Q: What surface of the target, gamma-crystallin A-like isoform X1 from jawed vertebrates, does this nanobody cover?

Target: MGKIVFYEDRNFQGRSHECSNDAPNLQSHLGRCNSIQVENGWWMIYEYPNYKGYQYYLNKGDYPDYQRWMGYNDSVRSCRMIQPELQQLCDDNASASAASTGIKDVPVTSTG

Starting nanobody: EVQLVESGGGLVQAGGSLRLSCVASGITLGNKPLAWYRQPPGNERDWVATIDGSLKFYADSVKGRFTVSRDNAKNTLYLQMNSLEPEDTATYYCWDQDNKIWGQGTLVTVSS

Predicted starting complex, target first:
Amino acid sequence: MGKIVFYEDRNFQGRSHECSNDAPNLQSHLGRCNSIQVENGWWMIYEYPNYKGYQYYLNKGDYPDYQRWMGYNDSVRSCRMIQPELQQLCDDNASASAASTGIKDVPVTSTG
Amino acid sequence: EVQLVESGGGLVQAGGSLRLSCVASGITLGNKPLAWYRQPPGNERDWVATIDGSLKFYADSVKGRFTVSRDNAKNTLYLQMNSLEPEDTATYYCWDQDNKIWGQGTLVTVSS
Repeated sequence: MGKIVFYEDRNFQGRSHECSNDAPNLQSHLGRCNSIQVENGWWMIYEYPNYKGYQYYLNKGDYPDYQRWMGYNDSVRSCRMIQPELQQLCDDNASASAASTGIKDVPVTSTG
Repeated sequence: EVQLVESGGGLVQAGGSLRLSCVASGITLGNKPLAWYRQPPGNERDWVATIDGSLKFYADSVKGRFTVSRDNAKNTLYLQMNSLEPEDTATYYCWDQDNKIWGQGTLVTVSS
């Protein structure tokens, strides 16, 4: 579940198109791409359709012109959401304190 | 000013291993996104791996064989390459996305 928004003009201006997953052909939505906002996920964006040409990594952030993503031009025609290798972090965000480890010590309570 | 210098390339037989280093000067690498790209002879520069904080991303062609890592105490980015194949032959470049700086490259030649 990702979110990336492509804009035709610099500084997030002009026509825009939003993707939430892989898009093999952005050409029908935008003629050029001069700024990008990555709201969620990690992305590879590509110069040509079908994941061809120069490839650029984007993390969450604002890219107000194509130099910000290492681009040589304003051609972005496909994108793919990528995942970190072995990076499934199920931290203590919702895991209950159902640990049945010995209860000799009172653990430090964490409410966050 | 800011420089990235790659080293560790050379000639290796198929199945072998190499570790590439990219030492930064003039900046601190920190936890920002850093990447390895490679340019096979006569071909375009292709993405290989990215490290972003503790997250590691790999191109499909190198997953399970290459490992990217960083040592902030030495201000150095590494690429451990195992099970090398002739198609891994390329000049390898490190890339600092935030500063838009490429290293000068280190040649890796894999022969069978």

A: It covers strands bearing the target's Met44, Gln55 and Tyr57, a helical patch at Gln67, and loop residues including Trp42, Met70 and Ile82 through Glu85. Numbering is sequential along each chain, with no antibody scheme. All structures and outcomes here are computed predictions, plausible but untested by experiment.

Q: In the first trial, would changing the binder's glutamine 97 to arginine and lysine 100 to glutamine help or hurt the interaction?

A: Help, by prediction, and both changes are kept. In CDR3, Arg97 preserves the hydrogen bond to the target's Tyr57 backbone, adds others to Asn59 and Tyr63, and rests against Tyr63. Gln100 still bonds to the target's Gln67 backbone but gives up Arg68. Arginine's reach may explain the gain, though neither change is isolated.

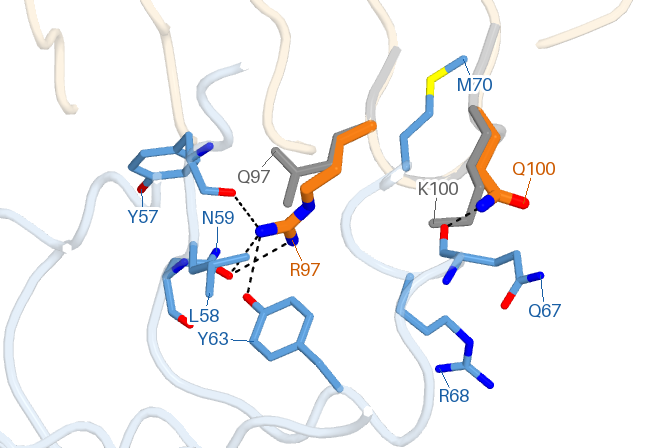
Glutamine 97 to arginine and lysine 100 to glutamine (old side chains gray, new orange), with target Asn59, Tyr63 and Gln67 in blue. Throughout, dashed lines are the polar contacts of just the one model drawn; the discussion ignores those that don't recur across predictions.

Q: Estimate whether arginine 97 to phenylalanine, with glutamine 100 to isoleucine, improves, impairs or maintains binding.

A: Likely impairs. The new side chains lean on the target's Tyr57 and Arg68 but cannot replace the old hydrogen bonds. The binder shifts, and its Tyr37 loses its bond to the target's Gln55 backbone.

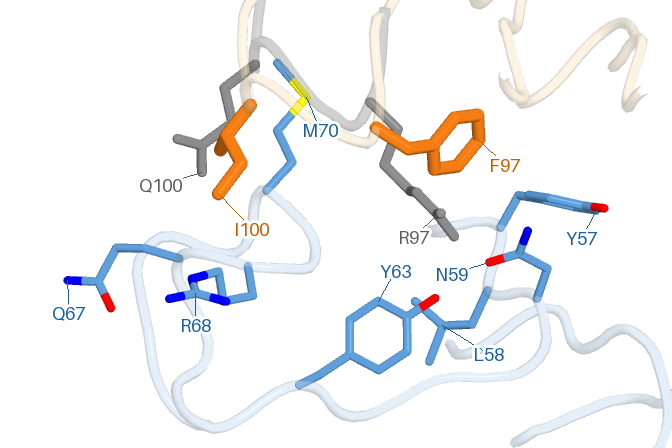
Arginine 97 to phenylalanine and glutamine 100 to isoleucine, near target Tyr57 and Arg68.

Q: Is serine 54 to lysine, with phenylalanine 57 to aspartate, a gain or a loss?

A: A large predicted loss, with no reliable placement of the binder. Ser54 has no stable contact, but Phe57 in CDR2 nestles among the target's Trp42, Tyr57, Ile82, Gln83 and Pro84. A charge probably suits that largely hydrophobic patch poorly, though lysine may contribute.

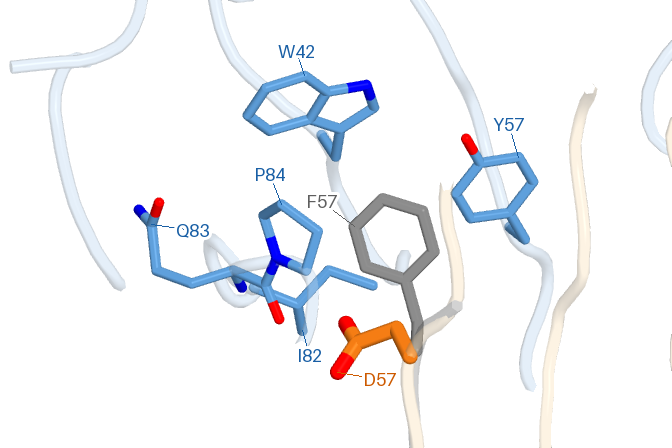
Phenylalanine 57 to aspartate, overlaid on the earlier pose beside target Trp42, Tyr57 and Ile82.

Q: Determine whether threonine 50 to valine retains, exceeds or falls short of the running best's binding.

A: Far exceeds it in the model, so the change is kept. Both residues sit against the target's Tyr57, and the binder's Trp47 gains a backbone hydrogen bond to target Gln55. Replacing a hydroxyl with a methyl plausibly suits the aromatic ring while preserving shape.

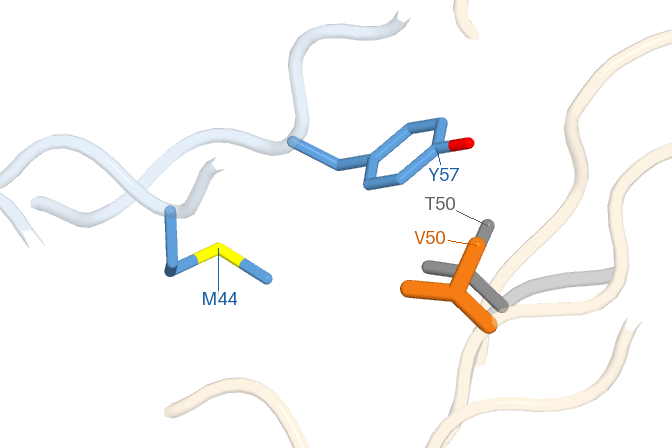
Threonine 50 to valine, beside target Met44 and Tyr57.

Q: Would serine 54 to asparagine help or hurt?

A: Neither, really, as modelled, so serine stays. It only grazes the target's Gln88, and asparagine finds no lasting partner.

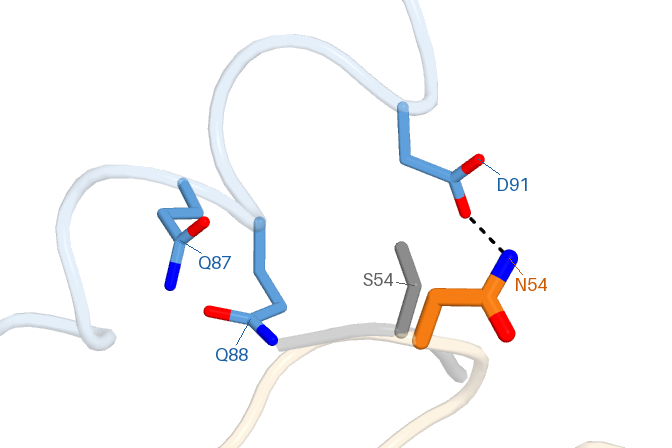
Serine 54 to asparagine, near target Gln87 and Gln88.

Q: Does proline 33 to methionine, with leucine 55 to tyrosine, improve, impair or maintain binding?

A: Likely impairs. Position 33 still meets the target's Tyr57, and position 55 its Trp42 and Pro84. The binder's Arg97 even gains contact with target Trp69, so the contacts leave this decline unexplained.

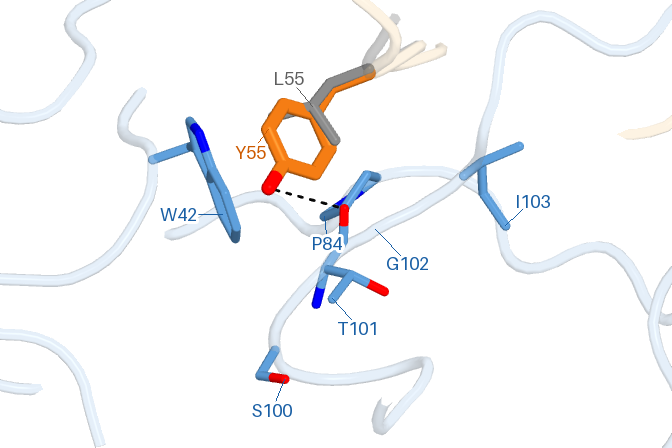
Leucine 55 to tyrosine, beside target Trp42 and Pro84.

Q: Is leucine 55 to methionine a gain or a loss?

A: A predicted wash, and leucine stays. Either covers the target's Trp42 and Pro84, suggesting room for similar hydrophobic side chains.

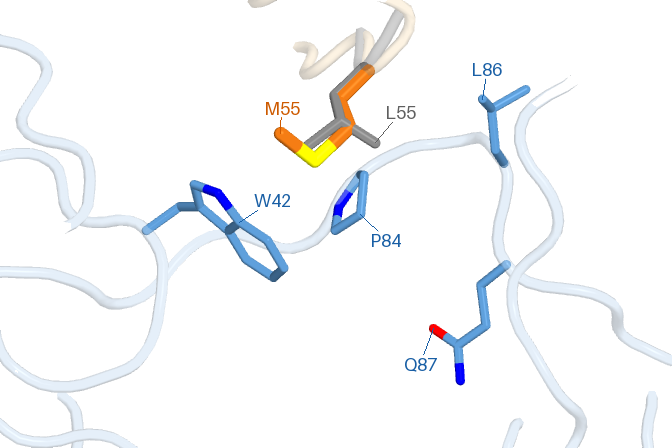
Leucine 55 to methionine, beside target Trp42 and Pro84.

Q: How does valine 50 to isoleucine, with aspartate 52 to leucine, compare with the running best?

A: It is predicted to fall far short, with no convincing bound arrangement. Asp52 hydrogen-bonds to the target's Tyr57 and Asn59, which leucine's side chain cannot do. Isoleucine may also crowd the Tyr57 ring where valine fits.

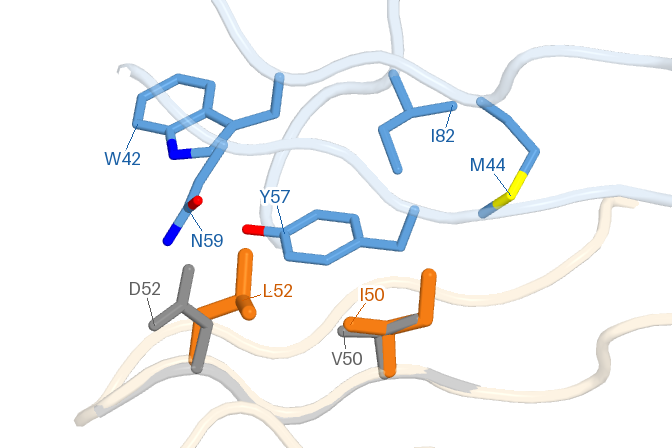
Valine 50 to isoleucine and aspartate 52 to leucine, overlaid on the earlier pose near target Tyr57 and Asn59.

Q: Would proline 33 to tryptophan help or hurt?

A: Hurt badly, by prediction. This CDR1 position still touches the target's Tyr57, but the binder moves, presumably to accommodate the bulk. Its Arg97 loses hydrogen bonds to the target's Tyr63 and Tyr57 backbone, and its Tyr37 stops resting on target Gln55.

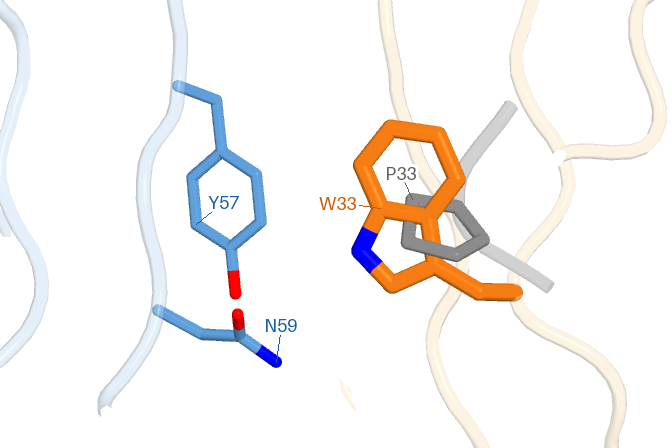
Proline 33 to tryptophan, beside target Tyr57 and Asn59.

Q: Estimate the effect of valine 50 to tyrosine with phenylalanine 57 to isoleucine.

A: It likely impairs binding severely, leaving the binder's position uncertain. Tyrosine may be too large for valine's place against the target's Tyr57, while isoleucine lacks the broad ring that spans the target's Trp42 and Ile82.

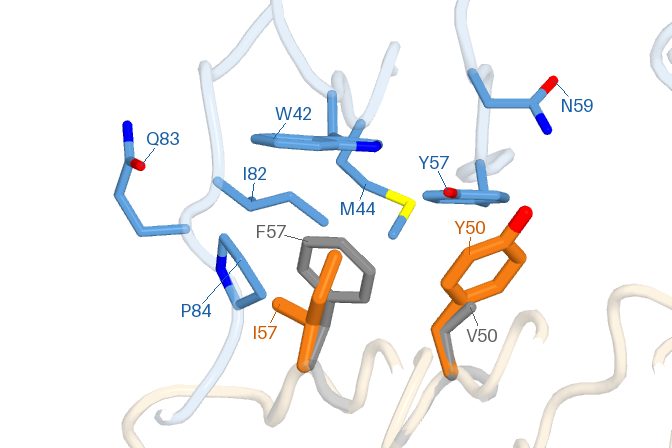
Valine 50 to tyrosine and phenylalanine 57 to isoleucine, overlaid on the earlier pose near target Trp42, Tyr57 and Ile82.

Q: Is proline 33 to leucine, with valine 50 to threonine, a gain or a loss?

A: A large computed loss. Both positions still meet the target's Tyr57, but the binder shifts. Its framework loses the Glu44 and Trp47 hydrogen bonds to target Gly53 and Gln55, along with Tyr37's packing. Undoing the valine change probably contributes, and leucine's share is unclear.

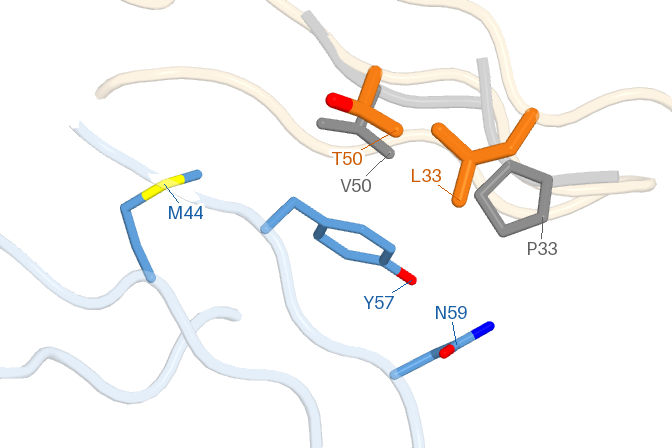
Proline 33 to leucine and valine 50 to threonine, around target Tyr57.

Q: Does serine 54 to histidine retain, exceed or fall short of the running best's binding?

A: Retains it, as modelled, and serine stays. Its faint contact with the target's Gln88 seems dispensable, since histidine holds on to nothing consistently.

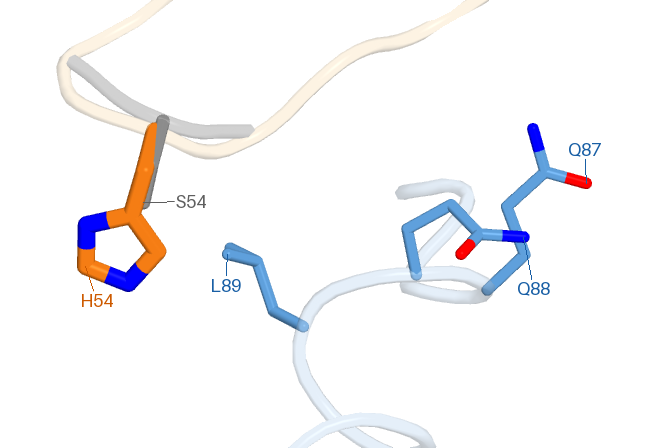
Serine 54 to histidine, near target Gln87 and Gln88.

Q: Would lysine 56 to arginine, with aspartate 96 to serine, help or hurt?

A: Neither is expected, and the changes are dropped. Position 56 bonds to the target's Glu85 backbone through its own backbone, which arginine preserves. Position 96 only brushes the target's Met70 either way.

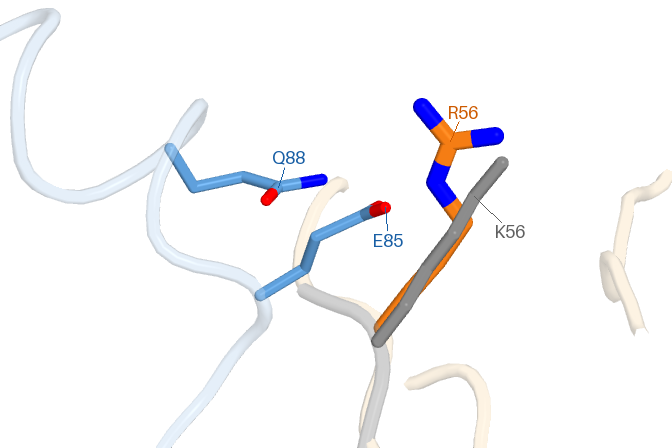
Lysine 56 to arginine, near target Glu85 and Gln88.

Q: Does tyrosine 58 to arginine improve, impair or maintain binding?

A: Likely maintains, so tyrosine stays. Arginine keeps the contact with the target's Glu85 and adds a salt bridge. The cost of drawing those charges away from water may cancel the benefit.

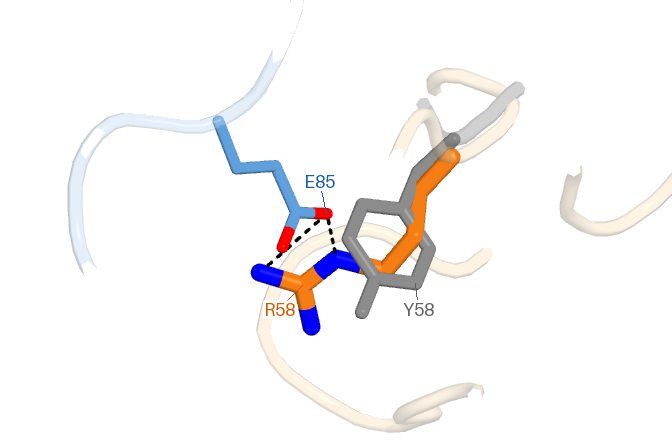
Tyrosine 58 to arginine, beside target Glu85.

Q: Is aspartate 52 to phenylalanine, with phenylalanine 57 to tyrosine, a gain or a loss?

A: A heavy predicted loss, without a trustworthy structure. The first change removes the group that bonds to the target's Tyr57 and Asn59. The second would bring a hydroxyl to the hydrophobic patch around its Trp42. Either could be responsible.

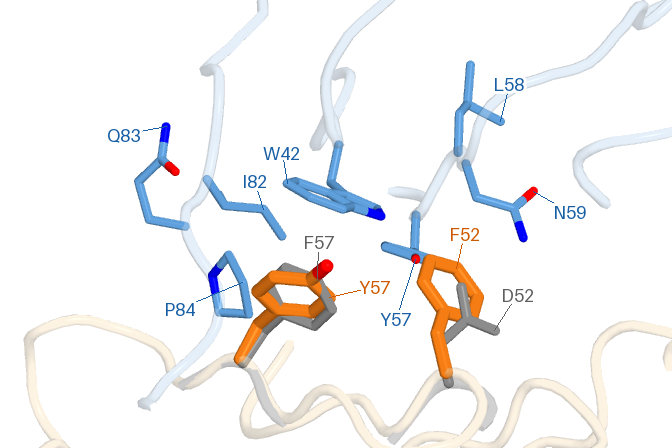
Aspartate 52 to phenylalanine and phenylalanine 57 to tyrosine, overlaid on the earlier pose near target Trp42, Tyr57 and Asn59.

Q: Determine how arginine 97 to asparagine, with glutamine 100 to valine, compares with the running best.

A: Its predicted binding falls short. Asn97 keeps the bond to the target's Tyr57 backbone but loses Asn59 and Tyr63, probably for lack of reach. Val100 touches the target's Met70, as Gln100 now does, but forfeits the bond to its Gln67 backbone.

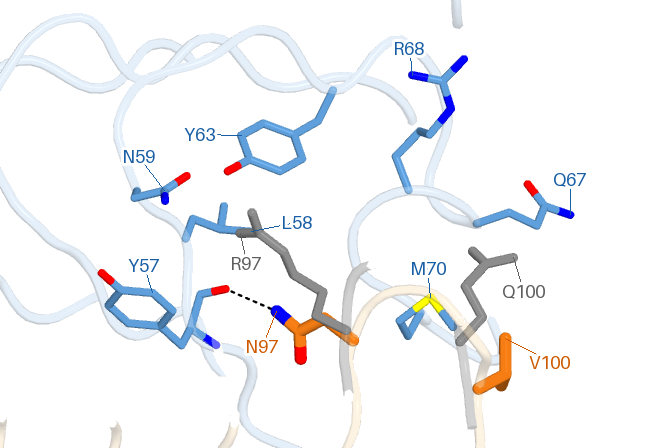
Arginine 97 to asparagine and glutamine 100 to valine, near target Tyr57, Tyr63 and Met70.

Q: Would valine 50 to threonine, with phenylalanine 57 to tyrosine, help or hurt?

A: Hurt greatly, in the model, and no dependable pose emerges. Each change introduces a hydroxyl where a nonpolar side chain lies against the target's Tyr57. Burying these without partners may be costly, though tyrosine's own effect is not isolated.

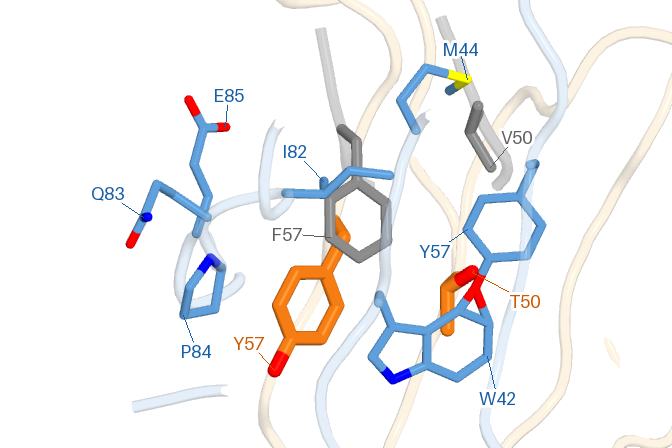
Valine 50 to threonine and phenylalanine 57 to tyrosine, near target Trp42, Met44 and Tyr57.

Q: Estimate whether arginine 97 to valine improves, impairs or maintains binding.

A: Likely impairs. Valine scarcely reaches the target's Tyr57 and loses the bonds to that residue's backbone, Asn59 and Tyr63. The binder's Tyr37 and Trp102 also lose packing against target Gln55 and Met70. This single change supports a role for arginine itself.

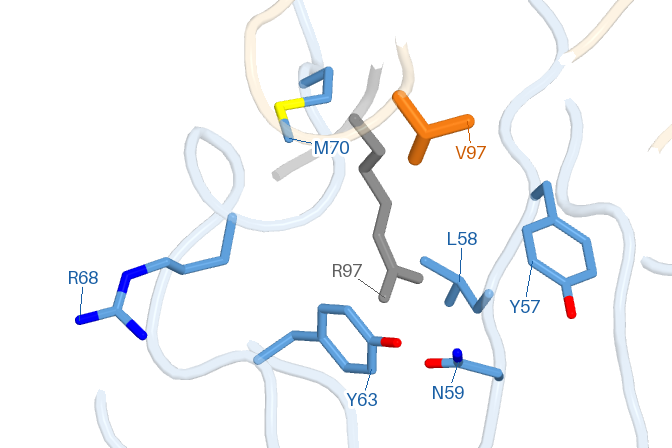
Arginine 97 to valine, near target Tyr57, Asn59 and Tyr63.

Q: Which design is best overall?

A: The one combining threonine 50 to valine, glutamine 97 to arginine and lysine 100 to glutamine. It is predicted to bind far better than the start, with a confidently modelled interface.

Final nanobody: EVQLVESGGGLVQAGGSLRLSCVASGITLGNKPLAWYRQPPGNERDWVAVIDGSLKFYADSVKGRFTVSRDNAKNTLYLQMNSLEPEDTATYYCWDRDNQIWGQGTLVTVSS

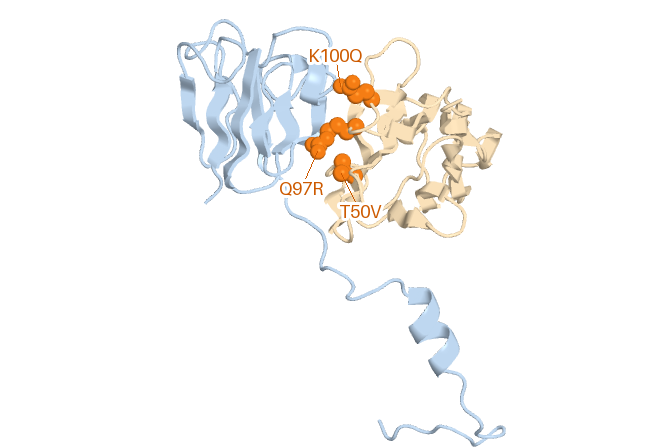
The final complex, with the target pale blue, the binder pale orange and the changed side chains as orange spheres.

Q: What does this target want from a binder?

A: The predictions favor a close fit around the target's Tyr57: compact Pro33, small nonpolar Val50, hydrogen-bonding Asp52, and Phe57 reaching into the neighboring hydrophobic patch. In CDR3, they favor long polar side chains, with Arg97 reaching the target's Asn59 and Tyr63, and Gln100 its Gln67 backbone. The evidence for binder positions 52, 57 and 100 comes only from paired changes. The binder's Tyr37 and Trp47 add framework contacts at target Gln55.

Binder positions 54, 56, 58 and 96 tolerate the conservative or polar swaps in the neutral trials, and 55 accepts methionine, all without predicted gain. The predictions argue against bulk at 33, a hydroxyl at 50, a short or nonpolar side chain at 97 and, more tentatively, enlarging Val50 or replacing Asp52 or Phe57.